Mutating a minibinder against an Arthrobacter SH3 domain protein

The target is the histone acetyltransferase Rv0428c-like SH3 domain-containing protein from Arthrobacter.

Target sequence: MTSLYDGGVSFSTLRGVPLLLSAPLGTRVVVRFRLDDGALSDALGELTARDDVAVVSPRIVVTGRSGEISIPLDRVTLAKPVPPPPARRAPRF

Starting binder, the first reference: MSVEEIVEMSEDFLEGNPPPSEYPRNRRFFRRLFLEQLRKASGKEAARVREALEEMEEQFDAMENL

Modelled complex:
């Protein structure tokens, strides 16, 4: 699969933790992760931060309209890039 | 309810960390709200409502492949 990168592969083919570790900050993503009770939750927004994988319990941050959410990478079950929404509204006043 | 308010509600839902099991019901709910607005609208207003509905559907589609 690494050969896909030689041809100018779209980031739309990266998924999961590899996506979250390699995508430029600001990439709009959806991240599906497990909560403590085992239930799934989805974070939709921009990838605004990520920890070095060498730290204990590395995390990433997804920032949406109403705030930030920090997600441990070991809780991530799925992730993929999503297109930005069309520019239909200015930030709220 | 305005089209802009429906858009905001759908974005608040999608960016509110929902469980994936809630997508079908919420998608139907927002679709119904857009269709009510479309029924009332004509001309440019109807085109605007239709565009907003299509954009909402694309956002939910993006979540579908998880």
């Amino acid at each position: 699969m690494t050969s896909l990168y030689d041809g100018g592969v779209s980031f739309s083919t990266l998924r999961g933790v590899p996506l979250l570790l390699s995508a430029p900050l600001g990439t709009r993503v959806v991240v599906r992760f497990r909560l403590d009770d085992g239930a799934l939750s989805d974070a939709l927004g921009e990838l605004t931060a990520r920890d070095d994988v060498a730290v204990v319990s590395p995390r990433i941050v997804v920032t949406g309209r109403s705030g930030e959410i920090s997600i441990p990478l070991d809780r991530v079950t799925l992730a993929k890039p999503v297109p930005p929404p069309p520019a239909r509204r200015a930030p709220r006043f | 309810m305005s089209v802009e308010e429906i858009v905001e509600m759908s974005e608040d839902f999608l960016e509110g960390n929902p469980p994936p099991s809630e997508y079908p019901r919420n998608r139907r709910f927002f679709r119904r709200l857009f269709l009510e607005q479309l029924r009332k609208a004509s001309g440019k207003e109807a085109a605007r409502v239709r565009e907003a509905l299509e954009e909402m559907e694309e956002q939910f589609d993006a979540m579908e492949n998880l």

Every structure and every shift in binding below is computed, and none has been checked by experiment.

Round 1 combines N17L, P20H and L66M. Binder N17 hydrogen-bonds to target S41 and D42, P20 rests on target R32 and L40, and L66 lies against target V30, R32, L78 and K80. Would this variant outcompete the reference? No, it is predicted to lose badly. It cannot be placed reliably on the target, so contacts cannot identify a culprit.

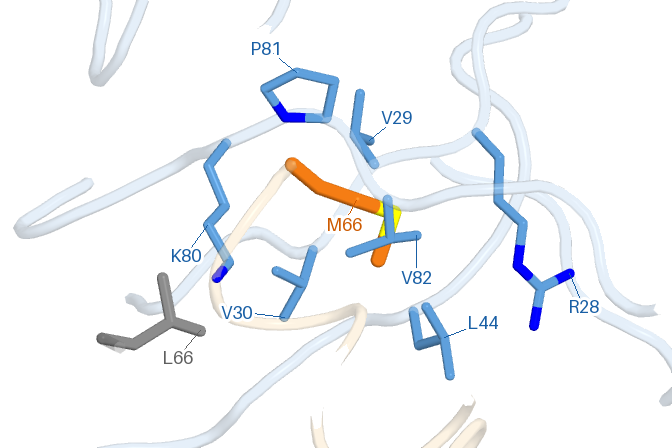
L66M laid onto the reference pose, with the old side chain gray, the new one orange and target residues including V30 and K80 blue. In every panel, a dashed line is a polar contact in that particular model; the text follows the consensus of the predictions, so the two can differ.

Round 2 tries N17L alone, at the loop asparagine bonded to target S41 and D42. Does the variant bind more tightly than the reference? Yes, it is predicted to bind far more tightly, and it becomes the reference. The leucine keeps the backbone hydrogen bond to S41 and settles against target A43 and I69, a nonpolar patch that probably fits it better than it fits an amide.

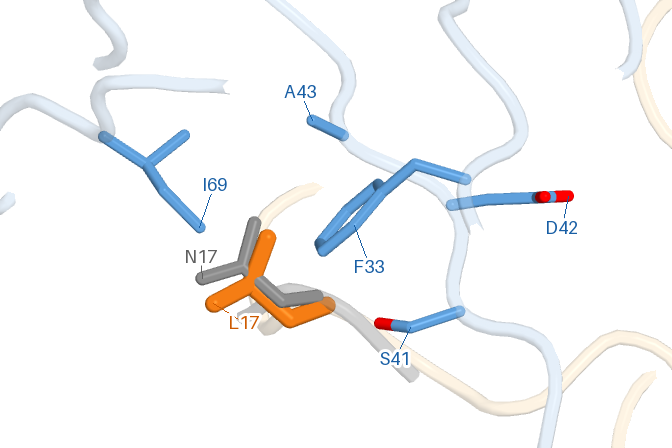
N17L beside target F33, S41, D42, A43 and I69.

Round 3 makes Q59R in helix 3, where the glutamine grazes target R28 and P85. Is this predicted to strengthen or weaken binding? To weaken it greatly. No dependable pose emerges, though a longer, positive side chain may fit poorly beside R28.

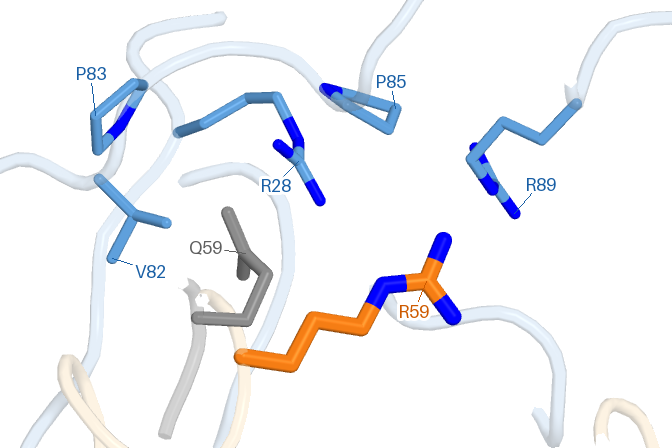
Q59R near target R28, P83 and P85.

Round 4 pairs Q59E, at that same glutamine, with L66V, at the terminal leucine touching target V30, R32 and K80. Is affinity left intact? No, predicted affinity drops. E59 forms a salt bridge with target R28 and V66 retains the leucine's partners, but binder E15 stops packing against target L44. A new salt bridge is evidently no guarantee, and neither mutation can be blamed alone.

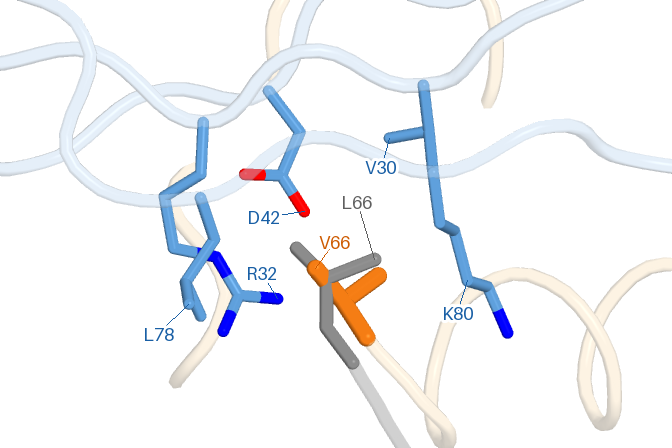
L66V among target V30, R32, L78 and K80.

Round 5 puts V7N and E11M into helix 1, where V7 leans on target R88 and E11 forms a salt bridge with target R65. Would the variant beat the reference to the target? Plausibly not; the predictions look evenly matched. M11 packs against target R65 and P86, while N7 only brushes the surface. Gains and losses may cancel.

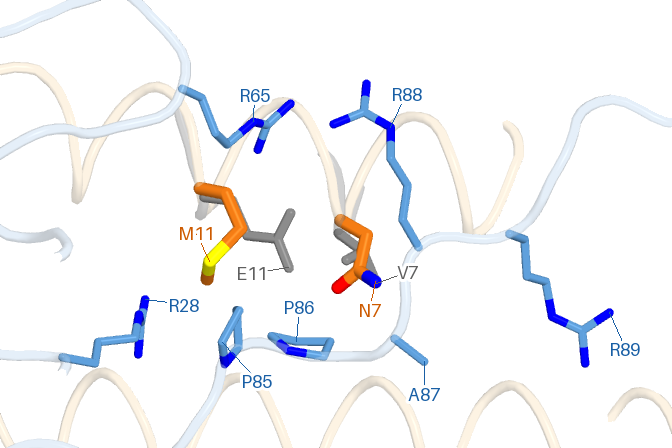
E11M and V7N with target R65, P86 and R88.

Round 6 brings E8D, L14V and P20W. In helix 1, E8 skims target R65 and L14 skims target L44; in helix 2, P20 sits on target R32 and L40. Is binding tighter than the reference's? No, computed binding is much weaker. Without a trustworthy pose, it is only a guess that tryptophan is too bulky for the proline's place.

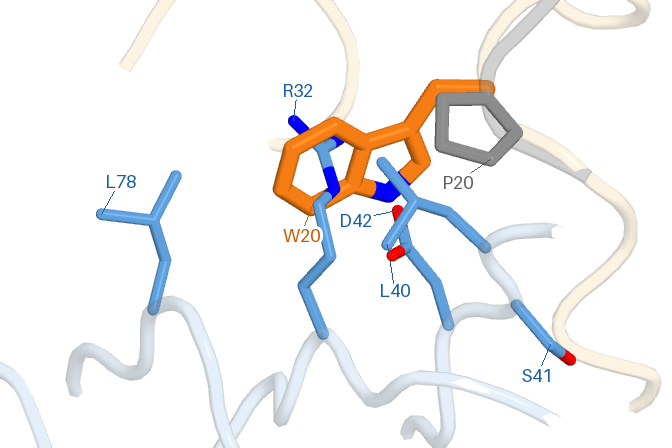
P20W laid onto the reference pose, near target R32, L40 and D42.

Round 7 tests L14I, L17I and A62V. Binder L14 lightly touches target L44, L17 meets target S41, A43 and I69, and the backbone of A62 bonds to target K80. Should binding strengthen or weaken? It is predicted to weaken sharply. I14 remains marginal and V62 reaches target V82 and P83. I17 touches target F33 and I69 but loses S41 and A43. Branching near the backbone may distort this loop, although the mutations are not separated.

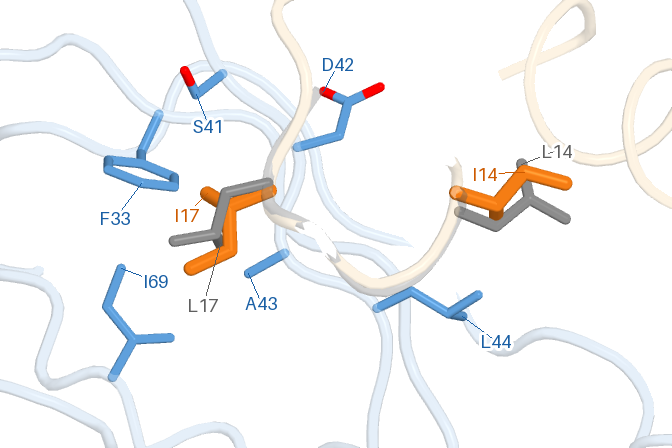
L17I and L14I with target F33, A43, L44 and I69.

Round 8 joins E4N and E11M in helix 1. E4 has no lasting target contact, and E11 pairs with target R65. Does affinity stay as it was? No, predicted affinity increases, and this variant becomes the reference. N4 lies against target R89 and hydrogen-bonds to its backbone, M11 packs against target R65 and P86, and binder E8 gains a salt bridge to target R88. A broader hold on the target's tail probably helps, though neither mutation is tested alone.

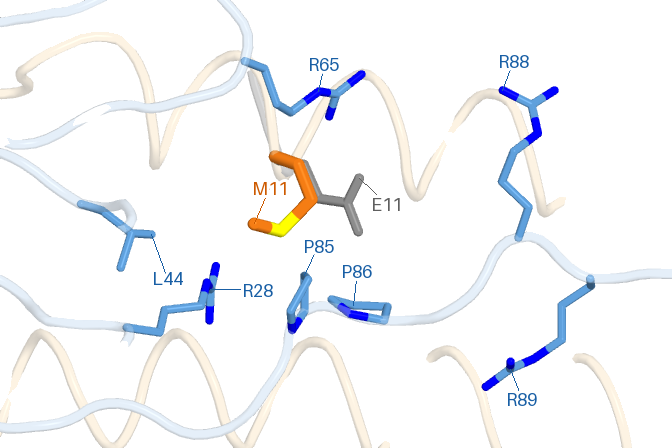
E11M beside target R65, P85 and P86.

Round 9 introduces Y23I, E51K and L66E. Y23 in helix 2 hydrogen-bonds to target D42, E51 in helix 3 grazes target R89, and L66 covers target V30, R32, L78 and K80. Would this variant outcompete the reference? No, it is expected to lose by a wide margin. I23 cannot make the tyrosine's hydrogen bond, and neither K51 nor E66 holds a contact. Charge at the leucine's partly nonpolar site could be costly, as could either other mutation.

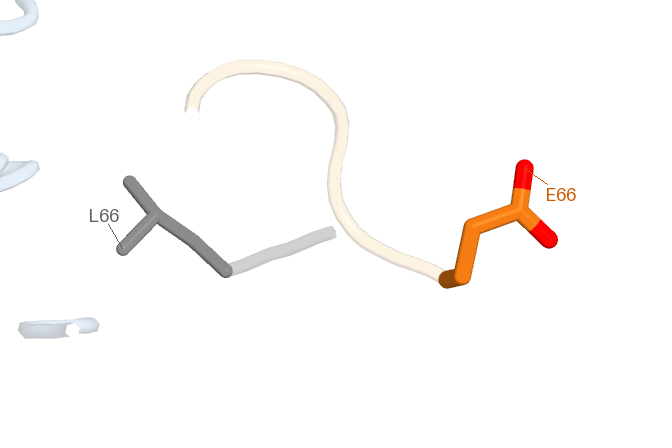
L66E with the old binder laid onto the new pose and no target residue near enough to draw.

Round 10 makes M63L in helix 3, where methionine lies on target V30 and L44 and bonds through its backbone to target R32. Does the variant bind more tightly? No, modelled binding is essentially unchanged, and the reference stays. Leucine still covers V30 and L44, suggesting that either nonpolar side chain serves.

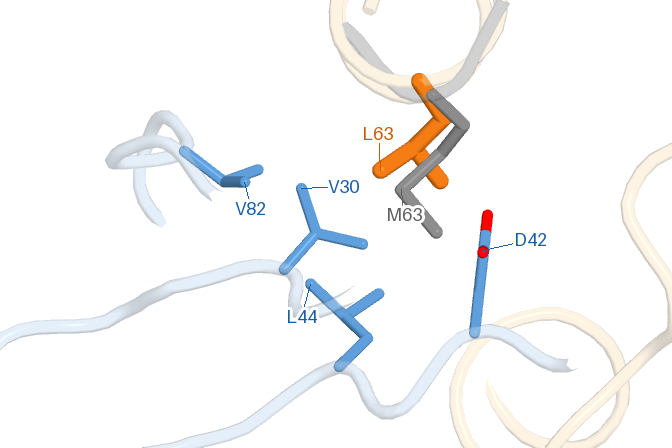
M63L with target V30, D42, L44 and V82.

Round 11 tries E8Y and L14F. Binder E8 forms salt bridges with target R65 and R88, while L14 just reaches target L44. Is the pair predicted to strengthen or weaken binding? To weaken it severely. No reliable pose is found; losing an acid between arginines and adding bulky rings are both possible causes.

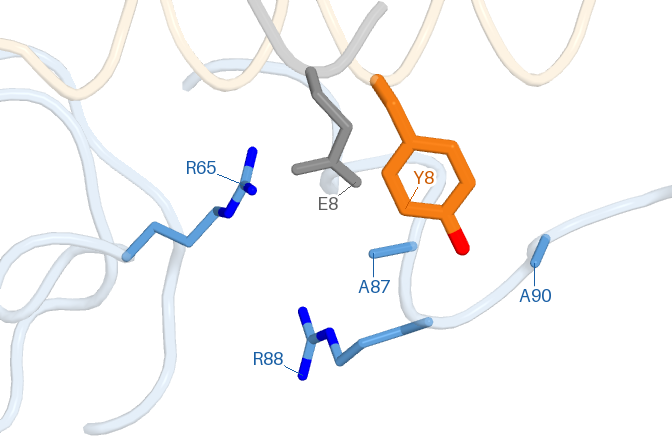
E8Y near target R65, A87 and R88.

Round 12 makes Q59Y. The binder's glutamine now hydrogen-bonds to target R28 and the backbone of P83 and P84, and touches P86. Is affinity preserved? No, computed affinity falls. Tyrosine keeps the R28 and P83 bonds and spreads over target L44 and V82 through P86, but binder A62 loses target V82 and binder N65 loses target K80. The ring may displace the helix end. With arginine and glutamate also in losing variants, glutamine's size and neutral amide seem well suited here.

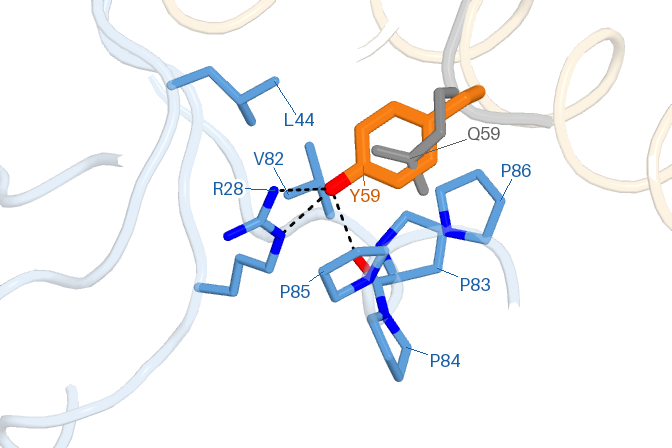
Q59Y with target R28, L44 and V82 through P86.

Round 13 makes K44E at a helix 3 lysine with no persistent target contact. Would it win out over the reference? Plausibly not; the two are predicted to be about level, and the mutation is not kept. The glutamate finds no partner either, which probably explains the tie.

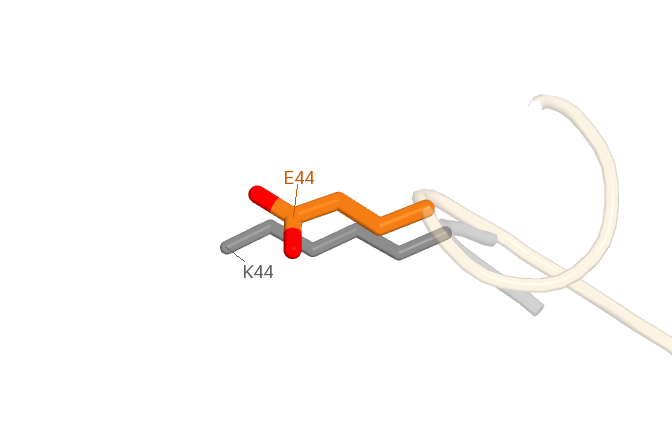
K44E, with no target residue close enough to show.

Round 14 combines E51V and E55K in helix 3, where E51 brushes target R89 and E55 rests on target P86. Is binding any tighter? No, it is predicted to be much the same, and the reference stands. V51 makes no stable contact, while K55 still rests on P86, packing that may depend more on the carbon chain than on its charge.

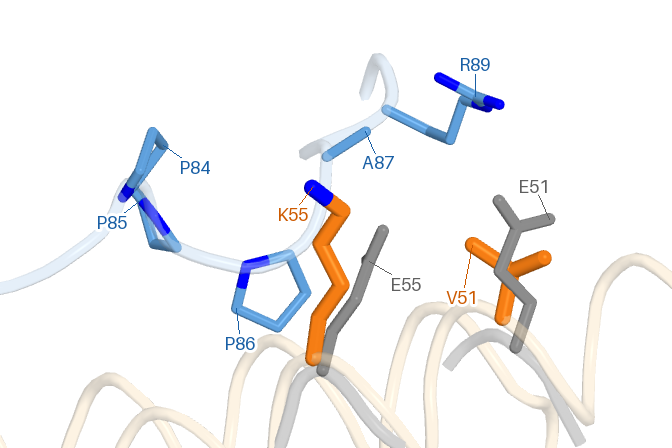
E55K and E51V near target P85, P86 and R89.

Round 15 applies E8D, K44E and R48D. Binder E8 bridges target R65 and R88, K44 is unengaged, and R48 in helix 3 lies against target R89. Should these strengthen or weaken binding? They are predicted to strengthen it, and the variant becomes the reference. D8 keeps both bridges, E44 and D48 form salt bridges with target R92, and binder E51 gains one with R89. Acids likely complement this arginine-rich tail. K44E alone made no difference, so the gain appears to need at least one of its companions.

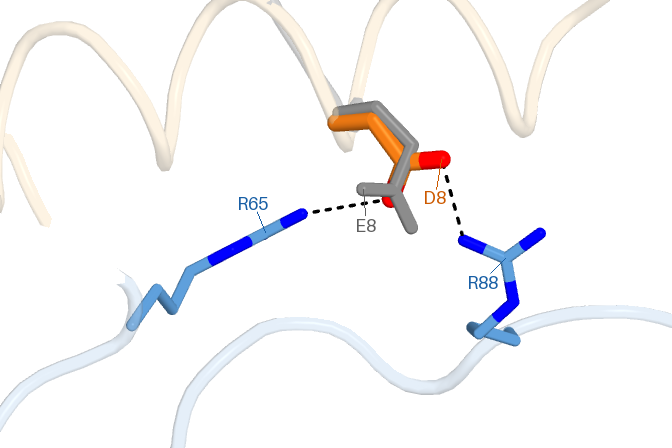
E8D with target R65 and R88.

Round 16 makes E51Q at the helix 3 glutamate now paired with target R89. Does it leave affinity intact? Yes, predicted affinity holds, and the reference is retained. Glutamine still packs against R89, so this salt bridge may add little when other acids are nearby.

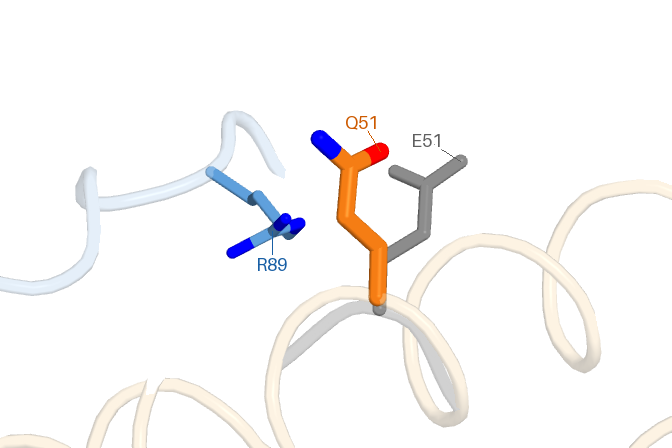
E51Q beside target R89.

The best design comes from round 15. It carries E4N, E8D, E11M, N17L, K44E and R48D, and is predicted to bind far better than the start.

Its sequence: MSVNEIVDMSMDFLEGLPPPSEYPRNRRFFRRLFLEQLRKASGEEAADVREALEEMEEQFDAMENL

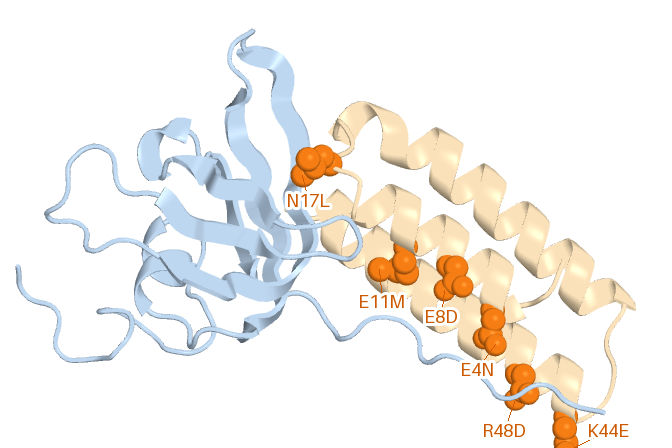
The whole final complex, with the target pale blue, the binder pale orange and side chains that differ from the start as orange spheres.

The predictions favor leucine at binder position 17, against target F33, A43 and I69, the only gain traced to a single mutation. The favored design also keeps nonpolar side chains at 63 and 66 around target V30, with methionine or leucine acceptable at 63. Binder P20 sits on target R32 and L40, Y23 bonds to target D42, and Q59 bonds to target R28 and the proline-rich backbone.

Toward the target's arginines, the predictions favor acids as a group: binder D8, D12 and E15 around target R65, and binder E44 and D48 at target R92. Binder N4 and M11 together extend contact along the tail, while positions 51 and 55 tolerate change. The predictions disfavor arginine or tyrosine at 59. On the less certain evidence of combined mutations, they also argue against aromatic rings at 8, 14 or 20, isoleucine at 17 or 23, and an acid at 66.